# Tuning a nanobody against a YdaS family protein

The target is a YdaS family helix-turn-helix protein from Arsenophonus.

Target sequence: MERQTKEKIMSRYTQAEIANYFGCKQQSVAQWLSRSIPSQRVIPLCEMLKWNITPHELRPDIYPNPTDGIPADKQNTI

Starting nanobody, numbered sequentially along the chain: QVQLQESGGGLVQAGGSLRLSCAASGSVSSLDNSGWYRQAPGKQREFVAISHRGKIYYAGSVKGRFTISRDNAKNTVYLQMNSLEPEDTAVYYCNVLVDEEEYWGQGTQVTVSA

Here is the predicted structure of the unmutated complex.
Amino acid sequence: MERQTKEKIMSRYTQAEIANYFGCKQQSVAQWLSRSIPSQRVIPLCEMLKWNITPHELRPDIYPNPTDGIPADKQNTI
Amino acid sequence: QVQLQESGGGLVQAGGSLRLSCAASGSVSSLDNSGWYRQAPGKQREFVAISHRGKIYYAGSVKGRFTISRDNAKNTVYLQMNSLEPEDTAVYYCNVLVDEEEYWGQGTQVTVSA
Repeated sequence: MERQTKEKIMSRYTQAEIANYFGCKQQSVAQWLSRSIPSQRVIPLCEMLKWNITPHELRPDIYPNPTDGIPADKQNTI
Repeated sequence: QVQLQESGGGLVQAGGSLRLSCAASGSVSSLDNSGWYRQAPGKQREFVAISHRGKIYYAGSVKGRFTISRDNAKNTVYLQMNSLEPEDTAVYYCNVLVDEEEYWGQGTQVTVSA
């Protein structure tokens, strides 16, 4: 995961808080930050962060366009 | 530990319908976190639909036309595709997250002719 993207996530929540939200181990969240977030967690994480980070920023390989995965009503807050 | 097999792809005329299936085998504890992705020729793989803890998300280009569902008794995830367009032509991949491990199928080809 890109350093700037990690910094955005960590400015709002700890790894433990993210893990609690998803019902997984903190070690799993640490792996997301060091490698990549699983495809299924991308949009839910963006939603948790109130779209302050986009699916494209997390996984450009499966969300190739800047607005991919963002609900239409949230795209005006860029 | 988990293996996925997609099926149901093929050639269909524009306006037609297909139902894709993704059968999961092995150590499948649940399919609560599953989804469909596609890769068109010359393009990157892209999000189509996901189901995450019962909440469903669609790509804007397929919303209203595609429906993700599952049958837990059969360990199978589905993608019902209606009102198909030539731009829907791609290899479709299913993906599941089981015990924080991500699994991908080999893909099934969908070709929509004008």

Every structure and every effect on binding described here is computed rather than measured.

## 1. G35T and S51T

What happens when the nanobody gains two threonines, G35T in CDR1 and S51T in CDR2? Predicted affinity decreases sharply. Gly35 and Ser51 only graze the target's Gln40, and the variant cannot be placed reliably on the target. Branched side chains may crowd the nanobody's own fold, though the contacts cannot show this. The starting design remains the current lead.

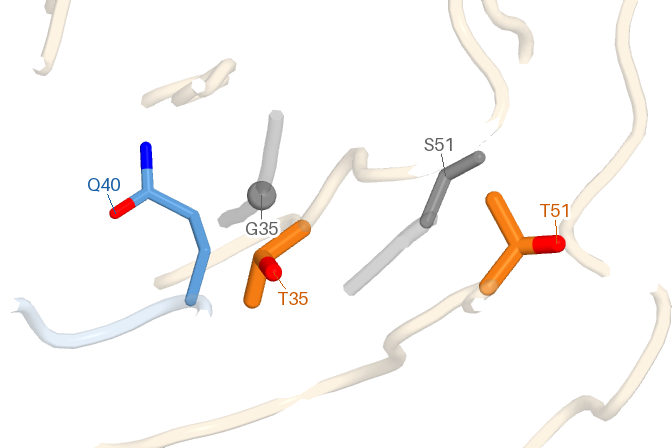
G35T and S51T near target Gln40, with old side chains in gray, new ones in orange and target residues in blue. The close-ups each come from a single predicted structure, whose polar contacts are dashed; the text counts only contacts that most of the models share.

## 2. N95Q and E102L

How does CDR3 respond to N95Q and E102L? The variant is predicted to bind much worse. Asn95 hydrogen-bonds to target Gln40, whereas the longer Gln95 bonds to neighboring Ser39. Leu102 still rests on target Pro38 but cannot make glutamate's hydrogen bonds to Ser39 and its backbone. Framework contacts with target Ile62 and Pro64 also disappear, suggesting that the whole nanobody shifts.

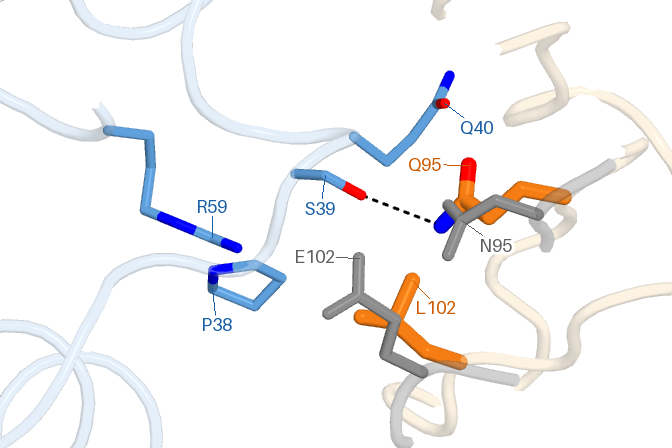
E102L and N95Q beside target Pro38, Ser39, Gln40 and Arg59.

## 3. S34R and R53N

Does it matter if S34R adds an arginine to CDR1 while R53N removes one from CDR2? The pair is predicted to be neutral, and the current lead stays. Position 34 just brushes target Gln40 with either side chain. Asn53 gives up arginine's hydrogen bond to the backbone of target Tyr21 and merely skims Arg41, so that bond appears dispensable.

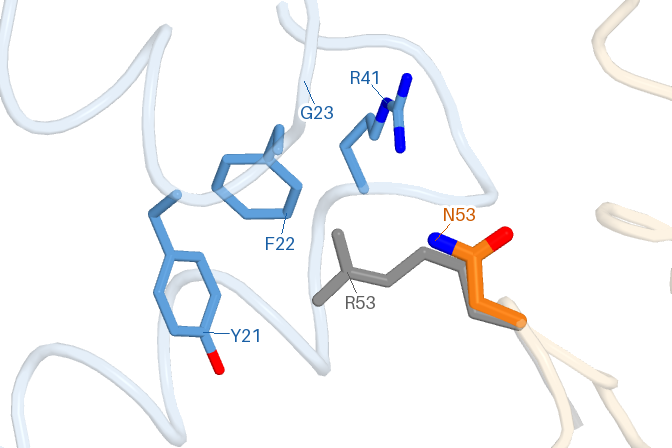
R53N near target Tyr21, Phe22, Gly23 and Arg41.

## 4. N33L and L97W

What do the hydrophobic replacements N33L and L97W bring? The predicted effect is strongly negative, and no dependable binding pose emerges. In the current lead, Asn33 lies against target Gln40, and Leu97 fits against the target's Pro38, Gln40 and Arg41. Tryptophan may be too bulky for that spot, although losing the polar side chain at 33 could also contribute.

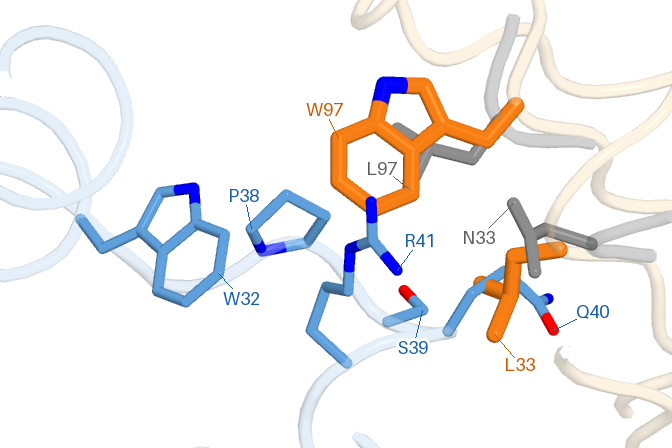
L97W and N33L, overlaid on the earlier design's pose, near target Trp32, Pro38, Gln40 and Arg41.

## 5. S51K and N95L

How does the nanobody fare with S51K and N95L? It is predicted to bind worse. Lys51, like the serine before it, hardly reaches target Gln40. Leu95 sits against Gln40 but has no polar group to keep asparagine's hydrogen bond. The binder's Ser34 gains a backbone hydrogen bond to that glutamine, apparently without making up the difference, and binder Glu46 leaves target Pro64.

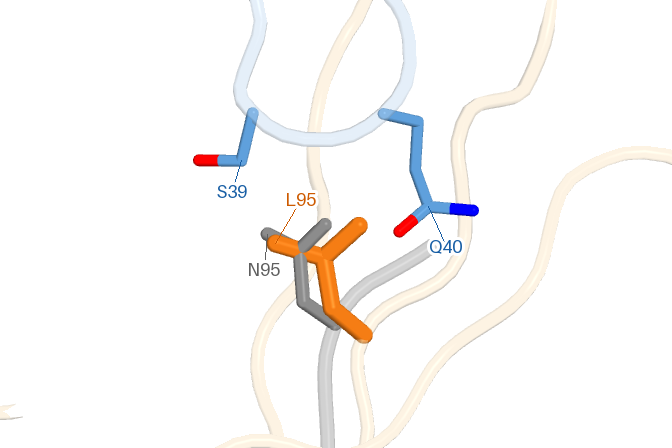
N95L beside target Ser39 and Gln40.

## 6. S34G and L97P

What if S34G loosens the backbone of CDR1 while L97P constrains that of CDR3? The combination is predicted to be highly deleterious. Gly34 has no lasting contact, and Pro97 keeps target Gln40 but loses Pro38 and Arg41. Farther away, binder Phe47 trades target Ile43 for Asp68, and binder His52 leaves target Phe22. Such scattered changes suggest an altered seating on the target.

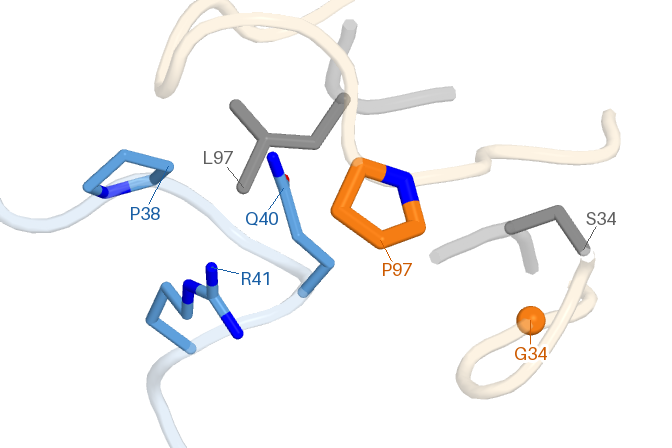
L97P and S34G near target Pro38, Gln40 and Arg41.

## 7. Y57L and E102R

Where do Y57L in CDR2 and E102R in CDR3 take the design? Predicted affinity decreases steeply, and the modelled complex becomes uncertain. Tyr57 normally lies on the target's Ile43 and Glu47 and hydrogen-bonds to the latter, which a leucine side chain cannot do. Arg102 replaces the carboxylate that engages target Ser39 with a positive group. Either loss could be responsible.

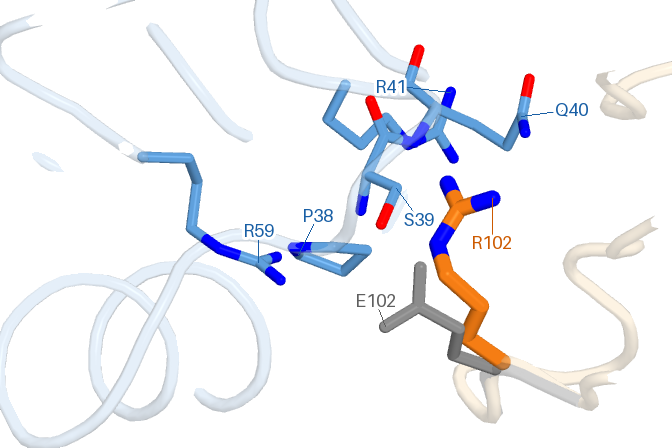
E102R, overlaid on the earlier design's pose, near target Pro38, Ser39, Arg41 and Arg59.

## 8. S34G and Y57T

What comes of two smaller residues, through S34G and Y57T? The predicted effect is negative. Gly34 stays at the fringe of target Gln40. Thr57 still touches target Ile43 but no longer reaches Glu47, so a hydroxyl on a short side chain seems a poor substitute for tyrosine's. Binder Glu102 gains a salt bridge to target Arg59, while binder Arg53 loses its bond to target Tyr21.

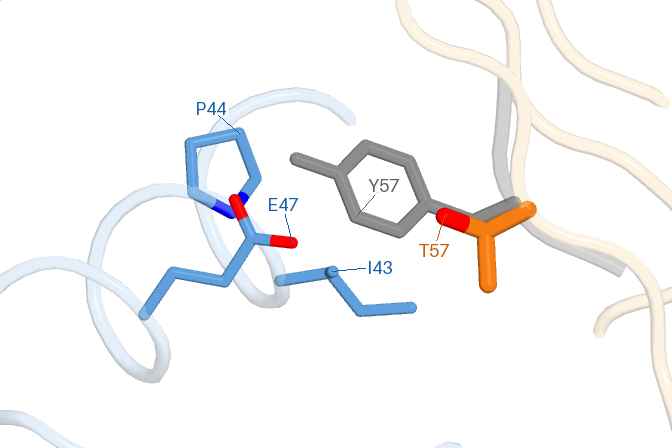
Y57T beside target Ile43, Pro44 and Glu47.

## 9. Y57K and L97S

How does Y57K, a positive charge near target Glu47, work alongside L97S? This variant is predicted to bind far worse. Lys57 does form a salt bridge with Glu47 and keeps target Ile43, while Ser97 hydrogen-bonds to target Gln40. However, the tyrosine ring is gone, as is leucine's cover over the target's Pro38 and Arg41. Polar groups must shed water to pair up, so the new bonds may not repay the lost packing.

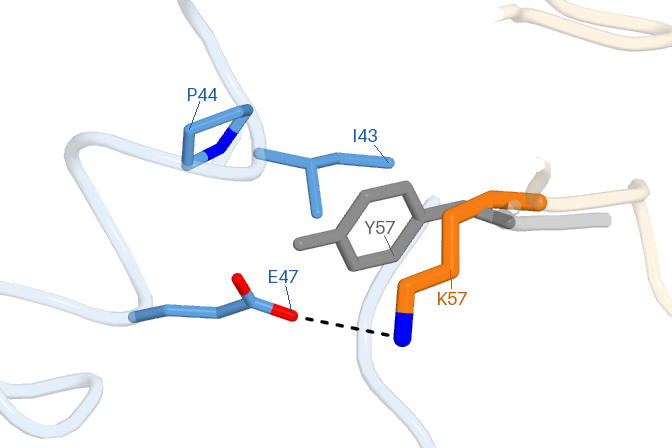
Y57K beside target Ile43, Pro44 and Glu47.

## 10. K55S and E100R

What follows when K55S removes one charge and E100R reverses another? There is a large decrease in predicted affinity, with no trustworthy pose. Both original residues form salt bridges, Lys55 with target Glu47 and Glu100 with target Arg41. Serine cannot keep the first, and arginine would probably turn the second into a repulsion.

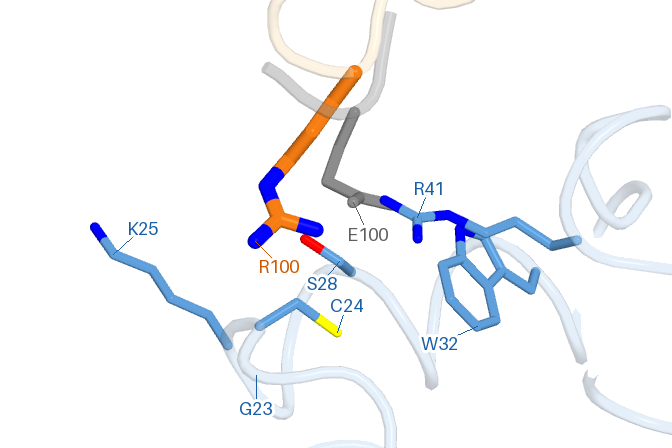
E100R near target Cys24, Lys25, Ser28, Trp32 and Arg41.

## 11. H52S and L97G

What is the effect of shortening two side chains with H52S and L97G? It is predicted to be deleterious, so the starting design is still the current lead. His52 rests on the target's Phe22 and Pro44 and hydrogen-bonds to its Arg41, whereas Ser52 makes only glancing contacts. Gly97 has no side chain to fill leucine's place, and binder Asn95 switches its hydrogen bond from target Gln40 to Ser39. Lost packing is a plausible cause.

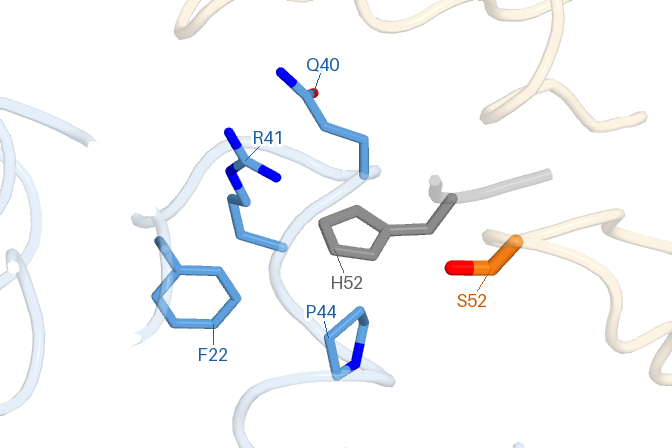
H52S near target Phe22, Gln40, Arg41 and Pro44.

## 12. H52T and L97M

How do H52T and L97M behave at those same positions? Predicted affinity increases, and this variant becomes the current lead. Met97 keeps leucine's partners on the target, Pro38, Gln40 and Arg41, with a more flexible chain. Thr52 retains only target Pro44, but other binder residues gain: Arg53 settles against target Tyr21, Tyr37 hydrogen-bonds to target Ser39, and Ser34 makes a backbone hydrogen bond to target Gln40. The pair may let the surfaces fit more closely, though neither mutation can be credited alone.

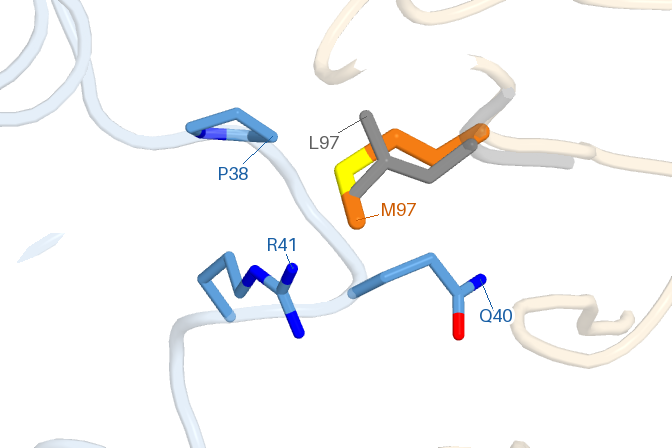
L97M beside target Pro38, Gln40 and Arg41.

## 13. S34T and N95E

With Thr52 and Met97 in place, what do S34T and N95E do? The design is predicted to bind better, and both mutations join the current lead. Thr34 preserves the backbone hydrogen bond to target Gln40. Asn95 by now bonds to both Ser39 and Gln40 of the target, and Glu95 keeps those bonds while also lying against Gln40. A longer hydrogen-bond acceptor may suit this site, although the contacts change little and Thr34 may share the credit.

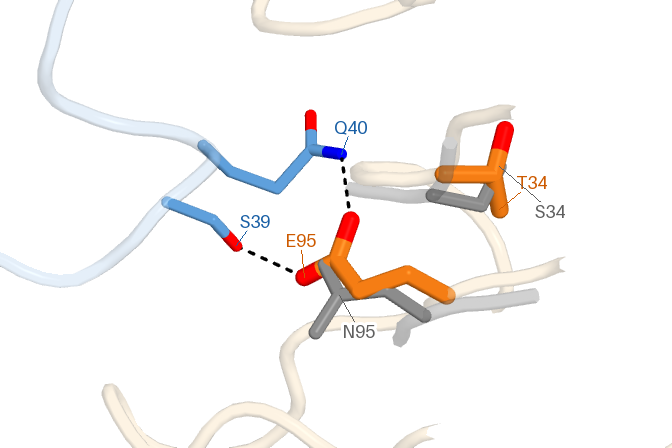
N95E and S34T beside target Ser39 and Gln40.

## 14. T52E and E100D

What happens when T52E and E100D present two carboxylates to target Arg41? The predicted effect is large and negative. Both form salt bridges with it, but the shorter Asp100 lies against the target's Trp32 and Pro38 instead of Cys24. Binder Arg53 loses its packing against target Tyr21 and Pro44, and binder Glu102 loses a hydrogen bond to target Ser39. The added charge pair seems to come at the expense of the surrounding fit.

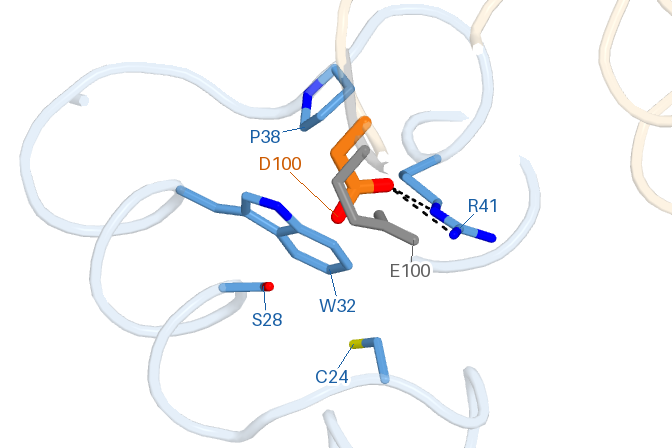
E100D near target Cys24, Trp32, Pro38 and Arg41.

## 15. T52W and R53V

How does a more hydrophobic CDR2, with T52W and R53V, compare with the current lead? It is predicted to bind much worse. Trp52 spreads over the target's Tyr21, Phe22 and Pro44, the patch that Arg53 had covered, while Val53 finds no stable partner. Framework contacts with target Ile62 and Pro64 are lost, as is the salt bridge from binder Glu102 to target Arg59. The large ring may tilt the nanobody away from those sites.

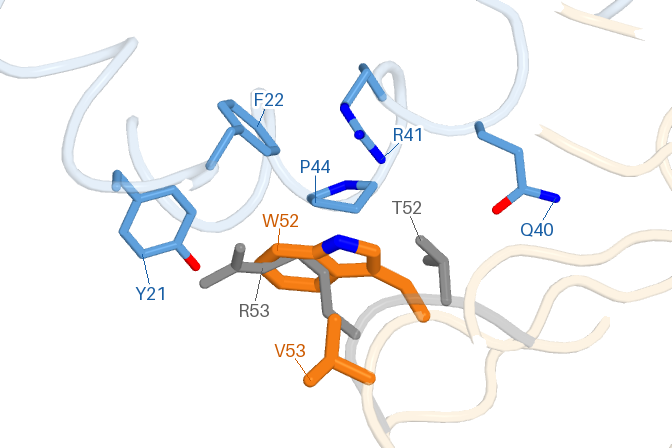
T52W and R53V near target Tyr21, Phe22, Arg41 and Pro44.

## 16. I50M and R53E

Binder Arg53 sits near the like-charged target Arg41, so what does R53E do when paired with I50M? Predicted affinity is essentially unchanged, and neither mutation is kept. Met50 touches the target's Gln40 and Ile43 just as isoleucine does. Glu53 gains a salt bridge with Arg41 but gives up the hydrogen bond to target Tyr21 and the packing around it. These gains and losses may roughly cancel.

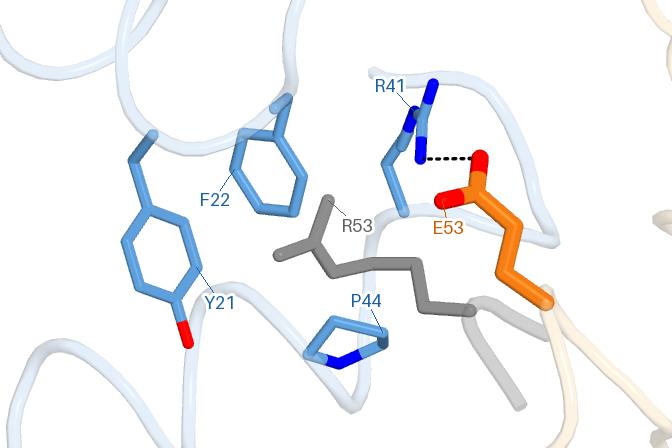
R53E near target Tyr21, Phe22, Arg41 and Pro44.

## 17. T52H and K55R

What if this step restores histidine with T52H and adds K55R? Predicted affinity decreases. Arg55 keeps lysine's salt bridge to target Glu47, and His52 regains its contacts with target Phe22 and Arg41. Binder Arg53, however, loses its hold on the target's Tyr21 and Phe22. As with glutamate in step 14, a larger residue at 52 appears to displace its neighbor.

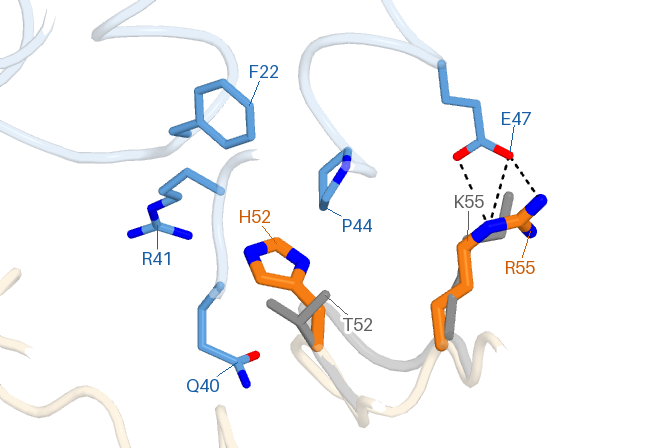
T52H and K55R near target Phe22, Arg41, Pro44 and Glu47.

## 18. I50Y and E100P

How does the interface take I50Y in CDR2 and E100P in CDR3? The pair is predicted to be strongly deleterious and yields no convincing pose. Ile50 nestles against the target's Gln40 and Ile43, where tyrosine may not fit. Proline removes the carboxylate that pairs with target Arg41 and may also reshape the loop.

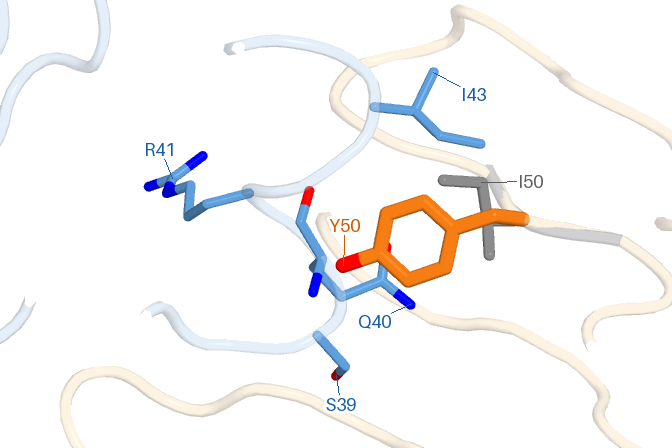
I50Y, overlaid on the earlier design's pose, near target Ser39, Gln40, Arg41 and Ile43.

## What this target wants from a binder

The best design overall comes from step 13. It carries S34T, H52T, N95E and L97M, has a confidently modelled interface, and is predicted to bind better than the starting nanobody.

Final sequence: QVQLQESGGGLVQAGGSLRLSCAASGSVSSLDNTGWYRQAPGKQREFVAISTRGKIYYAGSVKGRFTISRDNAKNTVYLQMNSLEPEDTAVYYCEVMVDEEEYWGQGTQVTVSA

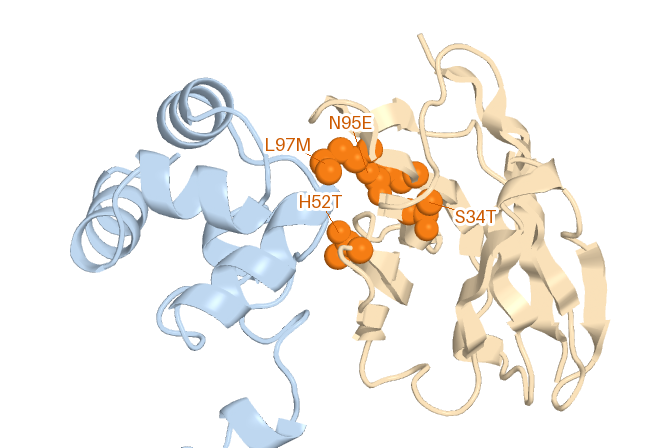
The final complex, with the target in pale blue, the binder in pale orange and the side chains that differ from the start as orange spheres.

Because the mutations come in pairs, preferences at single positions are inferences. Around the target's Pro38 to Arg41, the predictions favor a hydrogen-bonding glutamate at binder position 95 and a medium-sized, flexible hydrophobic residue such as methionine at 97, supported by the backbone of Thr34. They also favor keeping Glu100 for target Arg41 and Glu102 for target Ser39 and Arg59.

In CDR2, the predictions favor Lys55 and Tyr57 facing target Glu47, isoleucine or methionine at 50 against target Ile43, and a compact threonine at 52 against target Pro44. Position 53 appears to accept several polar or charged side chains. The nanobody's framework, including Tyr37, Gln44 to Phe47 and Trp104, covers the target loop from Ile62 to Pro64, although no step tests those residues directly.

The predictions disfavor variants with large aromatic rings at binder positions 50, 52 or 97, proline in CDR3, very small residues at 97, or replacements at 35, 51, 55, 57, 100 and 102. A new salt bridge does not by itself raise predicted affinity, and the favored designs add contacts while preserving most of the packing around them.